Scientist: What surface does this antibody Fv cover on its target, the acetolactate synthase small subunit?

Colleague: It spans two helices, a loop and the adjoining strand, where acidic side chains lie among hydrophobic ones. All the structures and binding outcomes we discuss come from computation, not measurement.

Scientist: Here is the target: MRHVISLLIENESGALSRVSGLFSARGYNIESLTVAPTEDASMSRMTIVTSGSDDIIEQITKQLNKLVEVIKVVDISESAHIERELMITKVRATGKDRDEMKRMADIFRARVIDVTDTSYVIELTGNQSKLDAFIDAIEPALILEIVRSGVCGIGRGDRILKV

And the starting design: VH: QVQLKESGPGILQPSQTLSLTCSFSGFSLSYEQGTSSWIRQPSGKGLEWLAHISITDVERYNPSLKSRLKISKDTSNNQVFLKITSVDTADTATYYCVQRLGYYWGQGTSVTVSS VL: DIVLTQSPGSLAVSLGQRATISCRASESVDTRVKSTLHWYQQKPGQPPKLLIYRATKRASGIPDRFSGSGSRTDFTLTINPVEADDVATYYCQQDLSYPPTFGAGTKLEIK

Modelled complex:
Amino acid sequence: MRHVISLLIENESGALSRVSGLFSARGYNIESLTVAPTEDASMSRMTIVTSGSDDIIEQITKQLNKLVEVIKVVDISESAHIERELMITKVRATGKDRDEMKRMADIFRARVIDVTDTSYVIELTGNQSKLDAFIDAIEPALILEIVRSGVCGIGRGDRILKV
Amino acid sequence: QVQLKESGPGILQPSQTLSLTCSFSGFSLSYEQGTSSWIRQPSGKGLEWLAHISITDVERYNPSLKSRLKISKDTSNNQVFLKITSVDTADTATYYCVQRLGYYWGQGTSVTVSS
Amino acid sequence: DIVLTQSPGSLAVSLGQRATISCRASESVDTRVKSTLHWYQQKPGQPPKLLIYRATKRASGIPDRFSGSGSRTDFTLTINPVEADDVATYYCQQDLSYPPTFGAGTKLEIK
């Protein structure tokens, strides 16, 4: 079962290594990991996507809470939440494919952000389902490059992740 | 909930035109349906892709049957169609409506071409 | 056309054991950015059901005991542990080249 775990961590040079090392040392799979500083430069928000049984996820949460740099851990997938991921896709856009790729971007409400004689770069933000649908809608031979940012997640409602 | 239902003639004679309709519902966003495909399976045998039409109306056909196939769609009525001209007994199969490149399958409709 | 060769054609496995199904493509089914190899399960009287897409990714609702691996021309579906509900025929499919093609299938049975 897929879980989205949100962490608030101290901005220490070794903090990311300790978090990723916990997963590596125990054989836990990291499907996605994103991190960026908060408005407080001493702290960062991290989002980890992993899969496992409820028992495995409980163990992950307990082990993360034991790390000195980890301030707060929440499995946001246990409640209503929002996930977003940025995807940047380079596609072949020659001849008839040029109009096709533009229409594809419009249908997904994506943005063409770079244009050459032979290619487009298309920016799309959405959840995993939308990004996968976009890739599925394009003939595979037309896709030249895919870059995904990883997931950002936040709980719905008025609760916040803070100290 | 996404639902797909194929309909067709059941039984045809050789040389007739097979017309298949897929009716679908339950997609909340226009892009979730994705590419619409037709795939067939003769009894006790494997799967054969026939044709697809993309969300931007790009049509592709199996080259071995291309001159006999026509795929089309009616977006306003949530329907996808397949015609196969000049059928023979080799066209006897279960025909599946497939959405989103295999994420969604109908139950299939059996077509028998008997002499 | 890209020919997909599945092996074995049939497989009998005891409950709780590992089943391994191979799919070999006549040419690479990978692009620079993704694999176009997919796996389906079909039970008698039912349509195929997507298990694994892009060689390694589980479709929605597919349990972790199903996994896919491989690249280019050589792909593997692994079922571990095998359960009674897994009795079915398994197909690989490529969608890089037109026409998209399927393997001939591998029938899984319980010993």
């Amino acid at each position: 079962m897929r879980h989205v775990i949100s962490l608030l961590i101290e901005n220490e040079s070794g903090a990311l290594s300790r978090v990723s090392g916990l997963f590596s040392a125990r054989g836990y799979n990291i499907e996605s990991l994103t991190v960026a500083p908060t408005e407080d430069a001493s702290m960062s928000r991290m989002t980890i996507v992993t899969s496992g049984s409820d028992d495995i996820i409980e163990q992950i949460t307990k082990q993360l809470n034991k790390l000195v740099e980890v301030i707060k851990v929440v499995d946001i997938s246990e409640s209503a939440h929002i996930e977003r991921e940025l995807m940047i896709t380079k596609v072949r856009a020659t001849g008839k494919d040029r109009d096709e790729m533009k229409r594809m971007a419009d249908i997904f409400r994506a943005r063409v952000i770079d244009v050459t004689d032979t290619s487009y770069v298309i920016e799309l933000t959405g959840n995993q389902s939308k990004l996968d649908a976009f890739i599925d809608a394009i003939e595979p031979a037309l896709i030249l490059e895919i870059v995904r940012s990883g997931v950002c997640g936040i709980g719905r409602g008025d609760r916040i992740l803070k100290v | 909930q996404v639902q797909l239902k194929e309909s067709g003639p059941g039984i045809l004679q050789p040389s007739q035109t097979l017309s298949l309709t897929c009716s679908f519902s339950g997609f909340s966003l226009s892009y979730e349906q994705g590419t619409s495909s037709w795939i067939r399976q003769p009894s006790g045998k494997g799967l054969e892709w026939l044709a697809h039409i993309s969300i931007t109306d790009v049509e592709r056909y199996n080259p071995s049957l291309k001159s006999r196939l026509k795929i089309s769609k009616d977006t306003s009525n949530n329907q996808v169609f397949l015609k196969i001209t000049s059928v023979d007994t080799a066209d006897t199969a279960t025909y599946y409506c497939v959405q989103r490149l295999g994420y969604y399958w109908g139950q299939g409709t059996s077509v028998t071409v008997s002499s | 056309d890209i020919v997909l060769t599945q092996s074995p054609g049939s497989l009998a496995v005891s409950l709780g054991q590992r089943a391994t199904i191979s799919c070999r493509a006549s040419e690479s089914v990978d692009t620079r950015v993704k694999s176009t190899l997919h796996w389906y399960q079909q039970k008698p009287g039912q349509p195929p059901k997507l298990l694994i897409y892009r060689a390694t990714k589980r479709a929605s609702g597919i349990p972790d005991r199903f996994s896919g691996s491989g690249s280019r021309t050589d792909f593997t579906l692994t079922i571990n542990p095998v359960e009674a509900d897994d009795v079915a025929t398994y197909y690989c499919q490529q969608d890089l080249s037109y026409p998209p093609t399927f393997g001939a299938g591998t029938k899984l049975e319980i010993k």

Numbering is sequential along each chain, with no antibody scheme. The first step changes light Thr31 to Gln and light Val33 to Ile. What happens?

Colleague: The modelled interface deteriorates sharply. In the starting design these CDR-L1 residues lie against the target, Thr31 on Pro140 and Val33 on Ile143, Glu145 and Ile146. Larger side chains may crowd that patch, but the variant has no reliable placement to inspect.

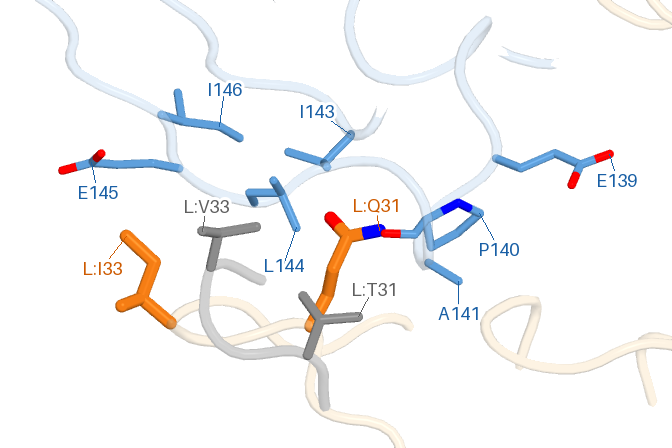
Light Thr31 to Gln and Val33 to Ile, overlaid on the earlier pose near target Pro140 and Ile143, with old side chains gray, new ones orange and target residues blue. Each close-up shows one of several predicted models, with close polar atoms joined by dashes; the discussion ignores those that don't recur across predictions.

Scientist: What about heavy Arg100 to Lys with light Arg54 to Phe?

Colleague: That ranks far lower than the start. Both arginines form salt bridges with target Asp136, and light Arg54, in CDR-L2, also pairs with target Asp132. Lysine keeps the charge in CDR-H3, but phenylalanine offers these acids no partner, a plausible cost. No dependable pose emerges to confirm it.

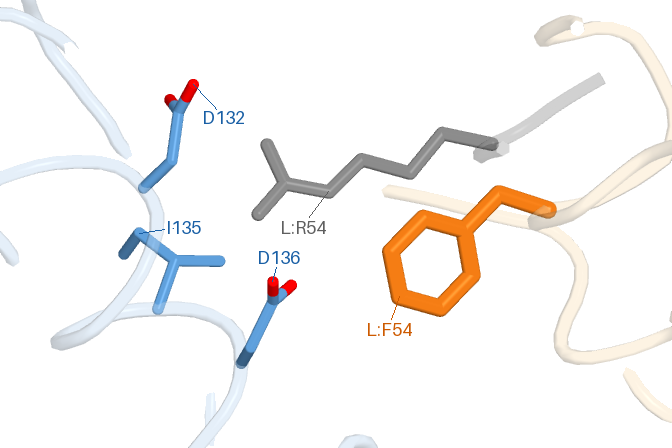
Light Arg54 to Phe beside target Asp132, Ile135 and Asp136.

Scientist: And light Tyr53 to Arg with light Asp95 to Pro?

Colleague: The pair is predicted to be damaging. Framework residue 53 trades its hydrogen bond to target Asp132 for a salt bridge, while position 95 in CDR-L3 only grazes target Pro140 either way. Light Leu96 gains contact with target Ala141, but heavy Thr56 loses target Glu100, and heavy Tyr103 its hydrogen bond to target Asp136. Those losses may outweigh the new charge pair.

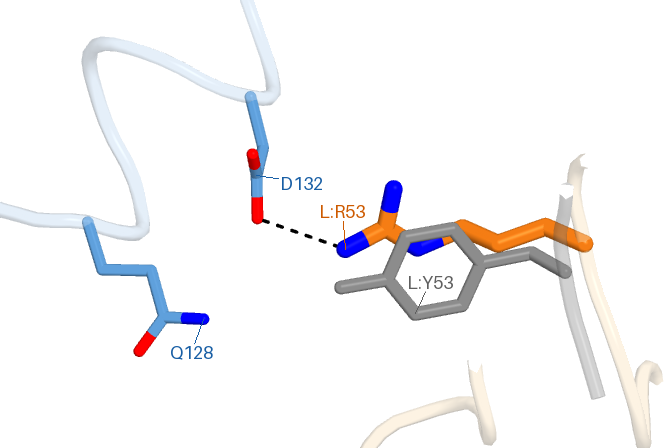
Light Tyr53 to Arg near target Gln128 and Asp132.

Scientist: How does heavy Thr56 to Tyr fare with light Leu96 to Ala?

Colleague: It is expected to reduce affinity greatly. Heavy Thr56, in CDR-H2, hydrogen-bonds to target Glu100 and nestles against Arg103 and Met104 on the same helix, whereas light Leu96 is peripheral. A bulky ring may not fit the threonine's place, though the variant's pose is too uncertain to tell.

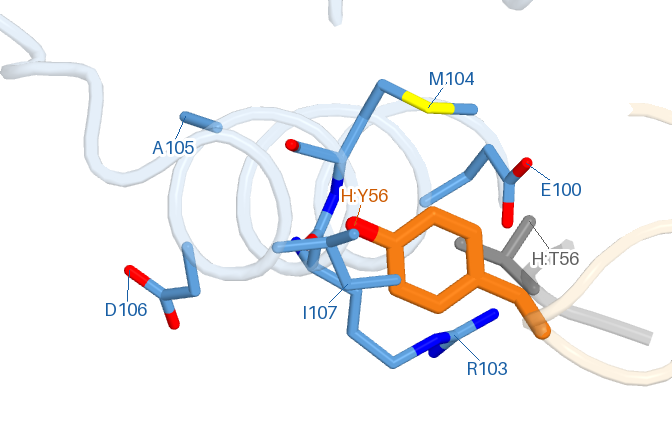
Heavy Thr56 to Tyr, overlaid on the earlier pose near target Glu100, Arg103 and Met104.

Scientist: Suppose we change heavy Thr56 to Gln and light Tyr98 to Pro?

Colleague: Binding is predicted to be much weaker, with no trustworthy pose. Glutamine is polar but longer than threonine, and proline cannot make the hydrogen bond that light Tyr98, in CDR-L3, offers target Glu139. Both replacements suggest that heavy position 56 suits a compact residue, but neither comes alone.

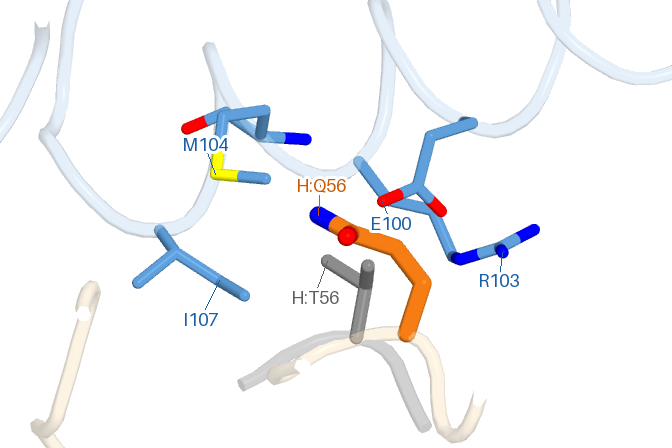
Heavy Thr56 to Gln, overlaid on the earlier pose near target Glu100, Met104 and Ile107.

Scientist: What follows from heavy Tyr31 to Asp with light Arg54 to Phe?

Colleague: It ranks far below the start. Heavy Tyr31, in CDR-H1, rests on target Phe108, Lys130 and Ala133. Aspartate removes that ring and brings negative charge toward an acidic helix, just as the light chain gives up a positive one. Either could matter, and the variant has no clear placement.

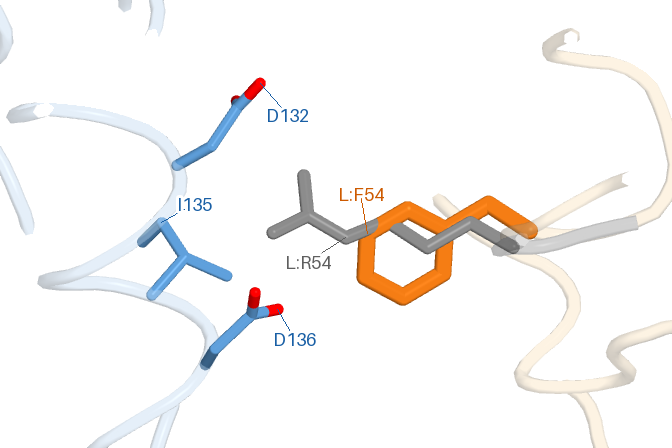
Light Arg54 to Phe, overlaid on the earlier pose beside target Asp132, Ile135 and Asp136.

Scientist: And heavy Tyr31 to Trp with heavy Tyr103 to Arg?

Colleague: The modelled interface improves, and this becomes the running best. Tryptophan keeps the tyrosine's contacts and extends to target Ser129. In CDR-H3, arginine turns a hydrogen bond with target Asp136 into a salt bridge. A broader ring and a complementary charge both make chemical sense, but we cannot divide the credit.

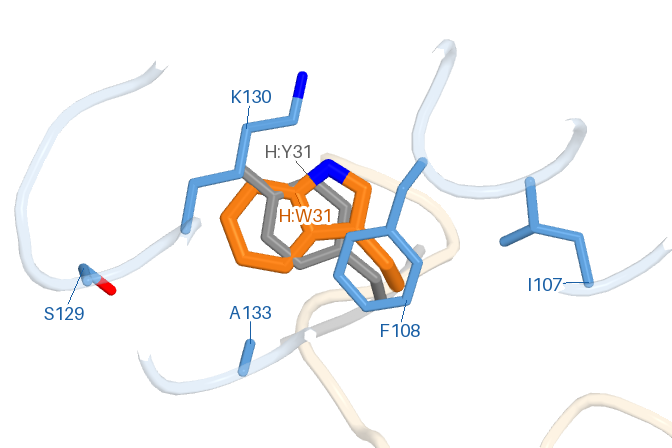
Heavy Tyr31 to Trp among target Phe108, Ser129, Lys130 and Ala133.

Scientist: Building on that, what about heavy Leu101 to Phe with light Tyr53 to Ala?

Colleague: It is predicted to bind more weakly than the running best. Phenylalanine in CDR-H3 lies against target Asp136 as leucine does. Alanine, however, is too short to keep the tyrosine's hold on target Asp132. Neighbouring light Arg54 also loses its hydrogen bond to that residue's backbone and its contact with target Ile135, so the tyrosine may help position it.

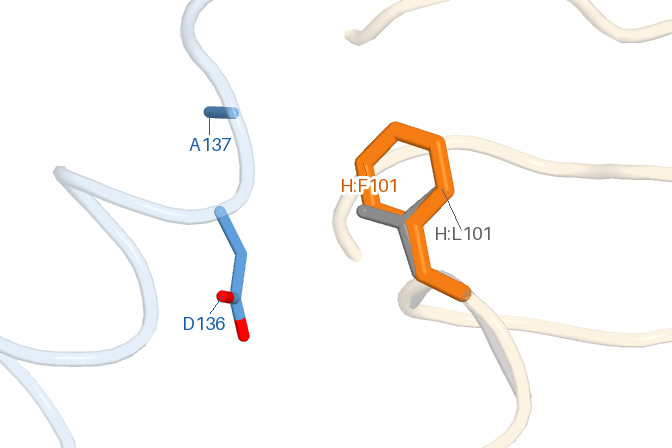
Heavy Leu101 to Phe beside target Asp136 and Ala137.

Scientist: What do light Leu96 to Ser and light Tyr98 to His do?

Colleague: Together they are expected to reduce affinity. Serine loses the leucine's faint touch on target Pro140, and histidine keeps neither the tyrosine's hydrogen bond nor its packing with target Glu139. The shorter side chains seem to leave this loop less covered, despite a new contact between light Arg32 and target Leu144.

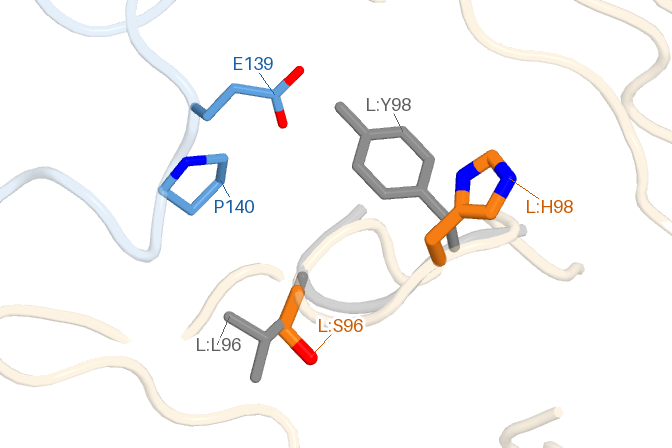
Light Leu96 to Ser and Tyr98 to His near target Glu139 and Pro140.

Scientist: How about heavy Arg60 to Lys with light Tyr98 to Arg?

Colleague: That is predicted to be tolerated, ranking about level, so the running best stays. Heavy Arg60, in CDR-H2, forms a salt bridge with target Glu139, which lysine scarcely reaches. The new light Arg98 takes over that salt bridge, so one chain may compensate for the other.

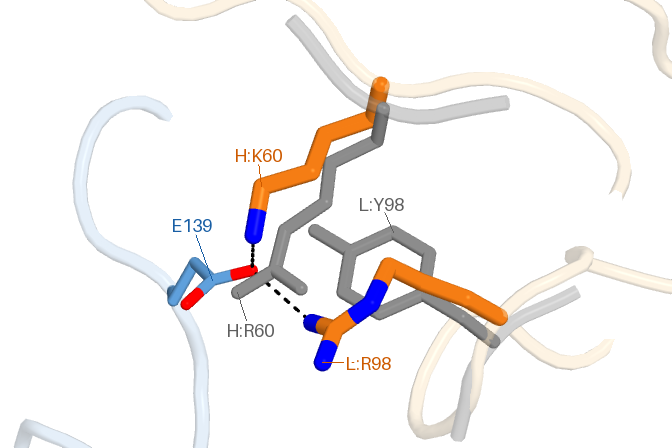
Heavy Arg60 to Lys and light Tyr98 to Arg around target Glu139.

Scientist: And light Val33 to Ile with light Arg54 to Met?

Colleague: The modelled interface deteriorates. Isoleucine keeps target Ile143 and Ile146 but loses Glu145. Methionine only brushes target Ile135, giving up the arginine's bonds to Asp132 and Asp136. Light Lys34 also loses target Ile135, and light Tyr53 its hydrogen bond. A long neutral side chain seems a poor substitute for charge here.

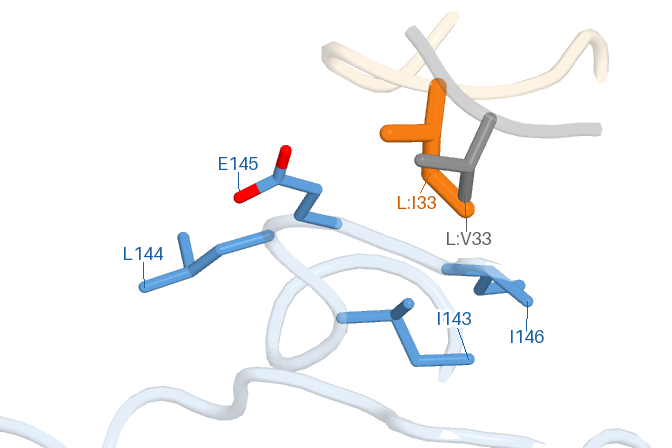
Light Val33 to Ile beside target Ile143, Leu144, Glu145 and Ile146.

Scientist: What comes of heavy Asp57 to Ser with heavy Arg60 to Leu?

Colleague: This step ranks lower. Heavy position 57 has no lasting target contact in either form. Leucine drops the salt bridge to target Glu139, and light Tyr98 loses its hydrogen bond to the same acid. This time no arginine takes over, which probably explains the decline.

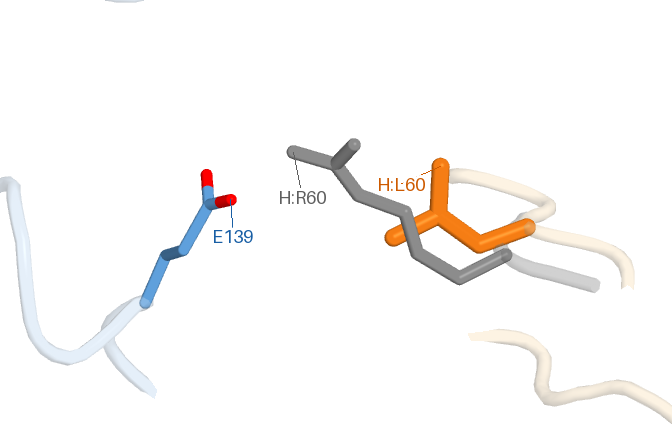
Heavy Arg60 to Leu near target Glu139.

Scientist: And heavy Leu101 to Tyr with light Arg54 to Phe?

Colleague: That is predicted to be severely damaging. Tyrosine stays against target Asp136, but phenylalanine merely skims target Ile135 and Asp136, with none of the arginine's polar bonds. Light Lys34 also comes away from target Ile135 and Pro140. Every variant replacing light Arg54 ranks lower, which points to its importance, although each carries a second mutation.

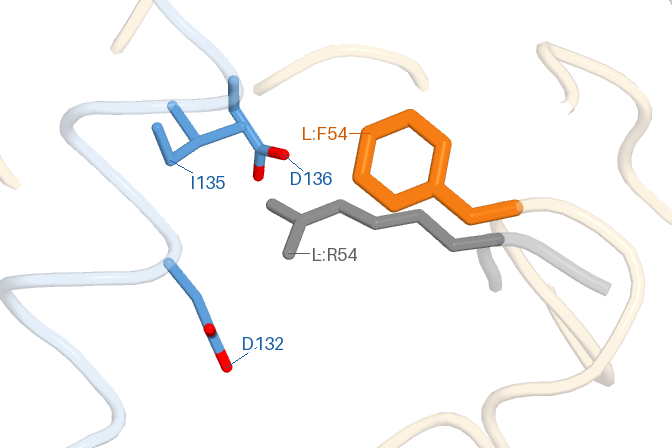
Light Arg54 to Phe with target Asp132, Ile135 and Asp136.

Scientist: What about heavy Ser54 to Arg with light Lys34 to Leu?

Colleague: The pair is expected to enhance affinity and becomes the running best. In CDR-H2, serine hardly reaches target Glu100, whereas arginine hydrogen-bonds to the backbone of target Ala137 and lies against Glu139. In CDR-L1, leucine keeps target Ile135 and exchanges Pro140 for Ile146, a good hydrophobic match. Light Arg54 also no longer sits near the like charge of target Arg148. These gains apparently outweigh light Val33 losing target Ile146 and light Tyr98 losing its hydrogen bond, though neither mutation is isolated.

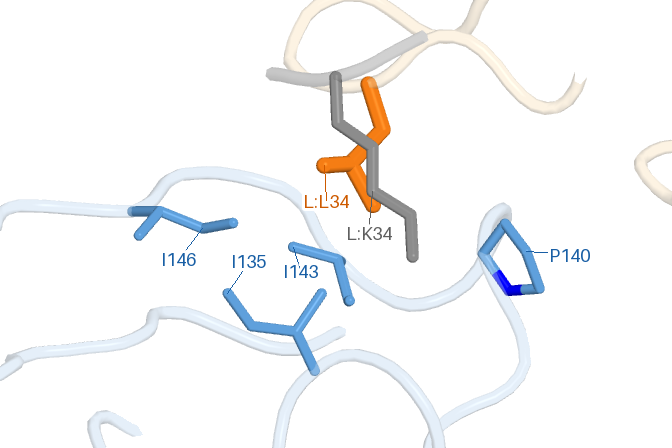
Light Lys34 to Leu among target Ile135, Pro140, Ile143 and Ile146.

Scientist: And heavy Thr35 to Pro with heavy Leu101 to Asn?

Colleague: Predicted binding is essentially unchanged, so neither is carried forward. Position 35, in CDR-H1, only grazes target Asp136 and Ala137 either way. Asparagine swaps the leucine's packing on target Asp136 for a hydrogen bond to its backbone, perhaps an even trade.

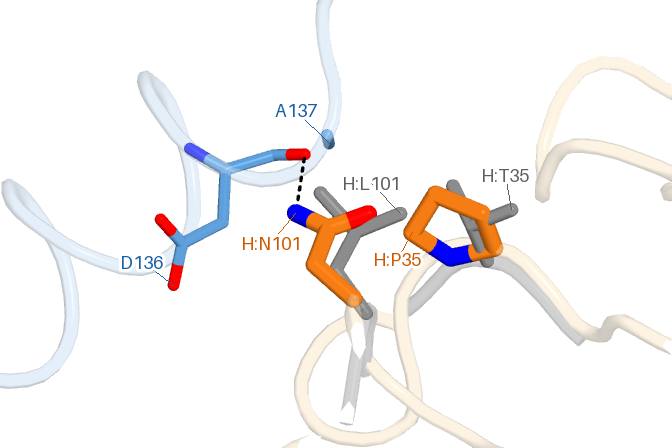
Heavy Thr35 to Pro and Leu101 to Asn near target Asp136 and Ala137.

Scientist: Which design comes out best overall?

Colleague: The one combining heavy Tyr31 to Trp, heavy Tyr103 to Arg, heavy Ser54 to Arg and light Lys34 to Leu. It ranks far higher than the start, and its interface is predicted with confidence.

Its sequences are: VH: QVQLKESGPGILQPSQTLSLTCSFSGFSLSWEQGTSSWIRQPSGKGLEWLAHIRITDVERYNPSLKSRLKISKDTSNNQVFLKITSVDTADTATYYCVQRLGRYWGQGTSVTVSS VL: DIVLTQSPGSLAVSLGQRATISCRASESVDTRVLSTLHWYQQKPGQPPKLLIYRATKRASGIPDRFSGSGSRTDFTLTINPVEADDVATYYCQQDLSYPPTFGAGTKLEIK

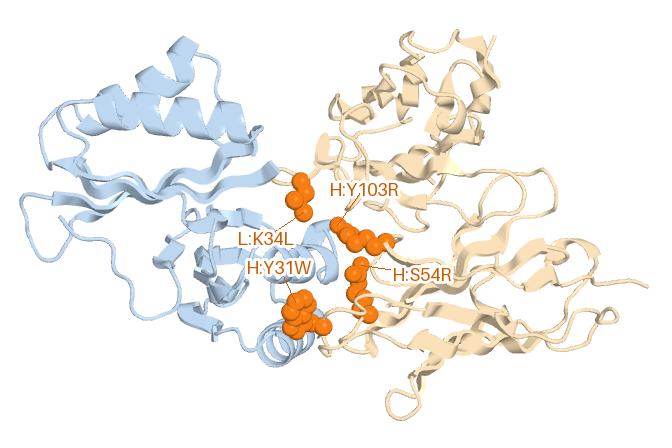
The whole final complex, with the target pale blue, the binder pale orange and side chains that differ from the start as orange spheres.

Scientist: So what does this target want from a binder?

Colleague: The predictions favor positive charge facing its acids. Heavy Arg100, heavy Arg103 and light Arg54 converge on target Asp136, with light Arg54 also holding the backbone of Asp132. Target Glu139 prefers an arginine partner, supplied by heavy Arg60 with heavy Arg54 alongside.

Around these, they favor a large aromatic at heavy 31 against target Phe108, hydrophobic heavy Ile55 against target Met104 and Ile107, and compact, polar heavy Thr56 at target Glu100. Light Val33 and Leu34 suit the hydrophobic patch of target Ile135, Ile143 and Ile146.

With the caution that all mutations come in pairs, the predictions argue against neutralizing light 54, enlarging heavy 56, putting an acid at heavy 31, or leaving target Glu139 without a charged partner. An added salt bridge is also no guarantee when contacts elsewhere are lost.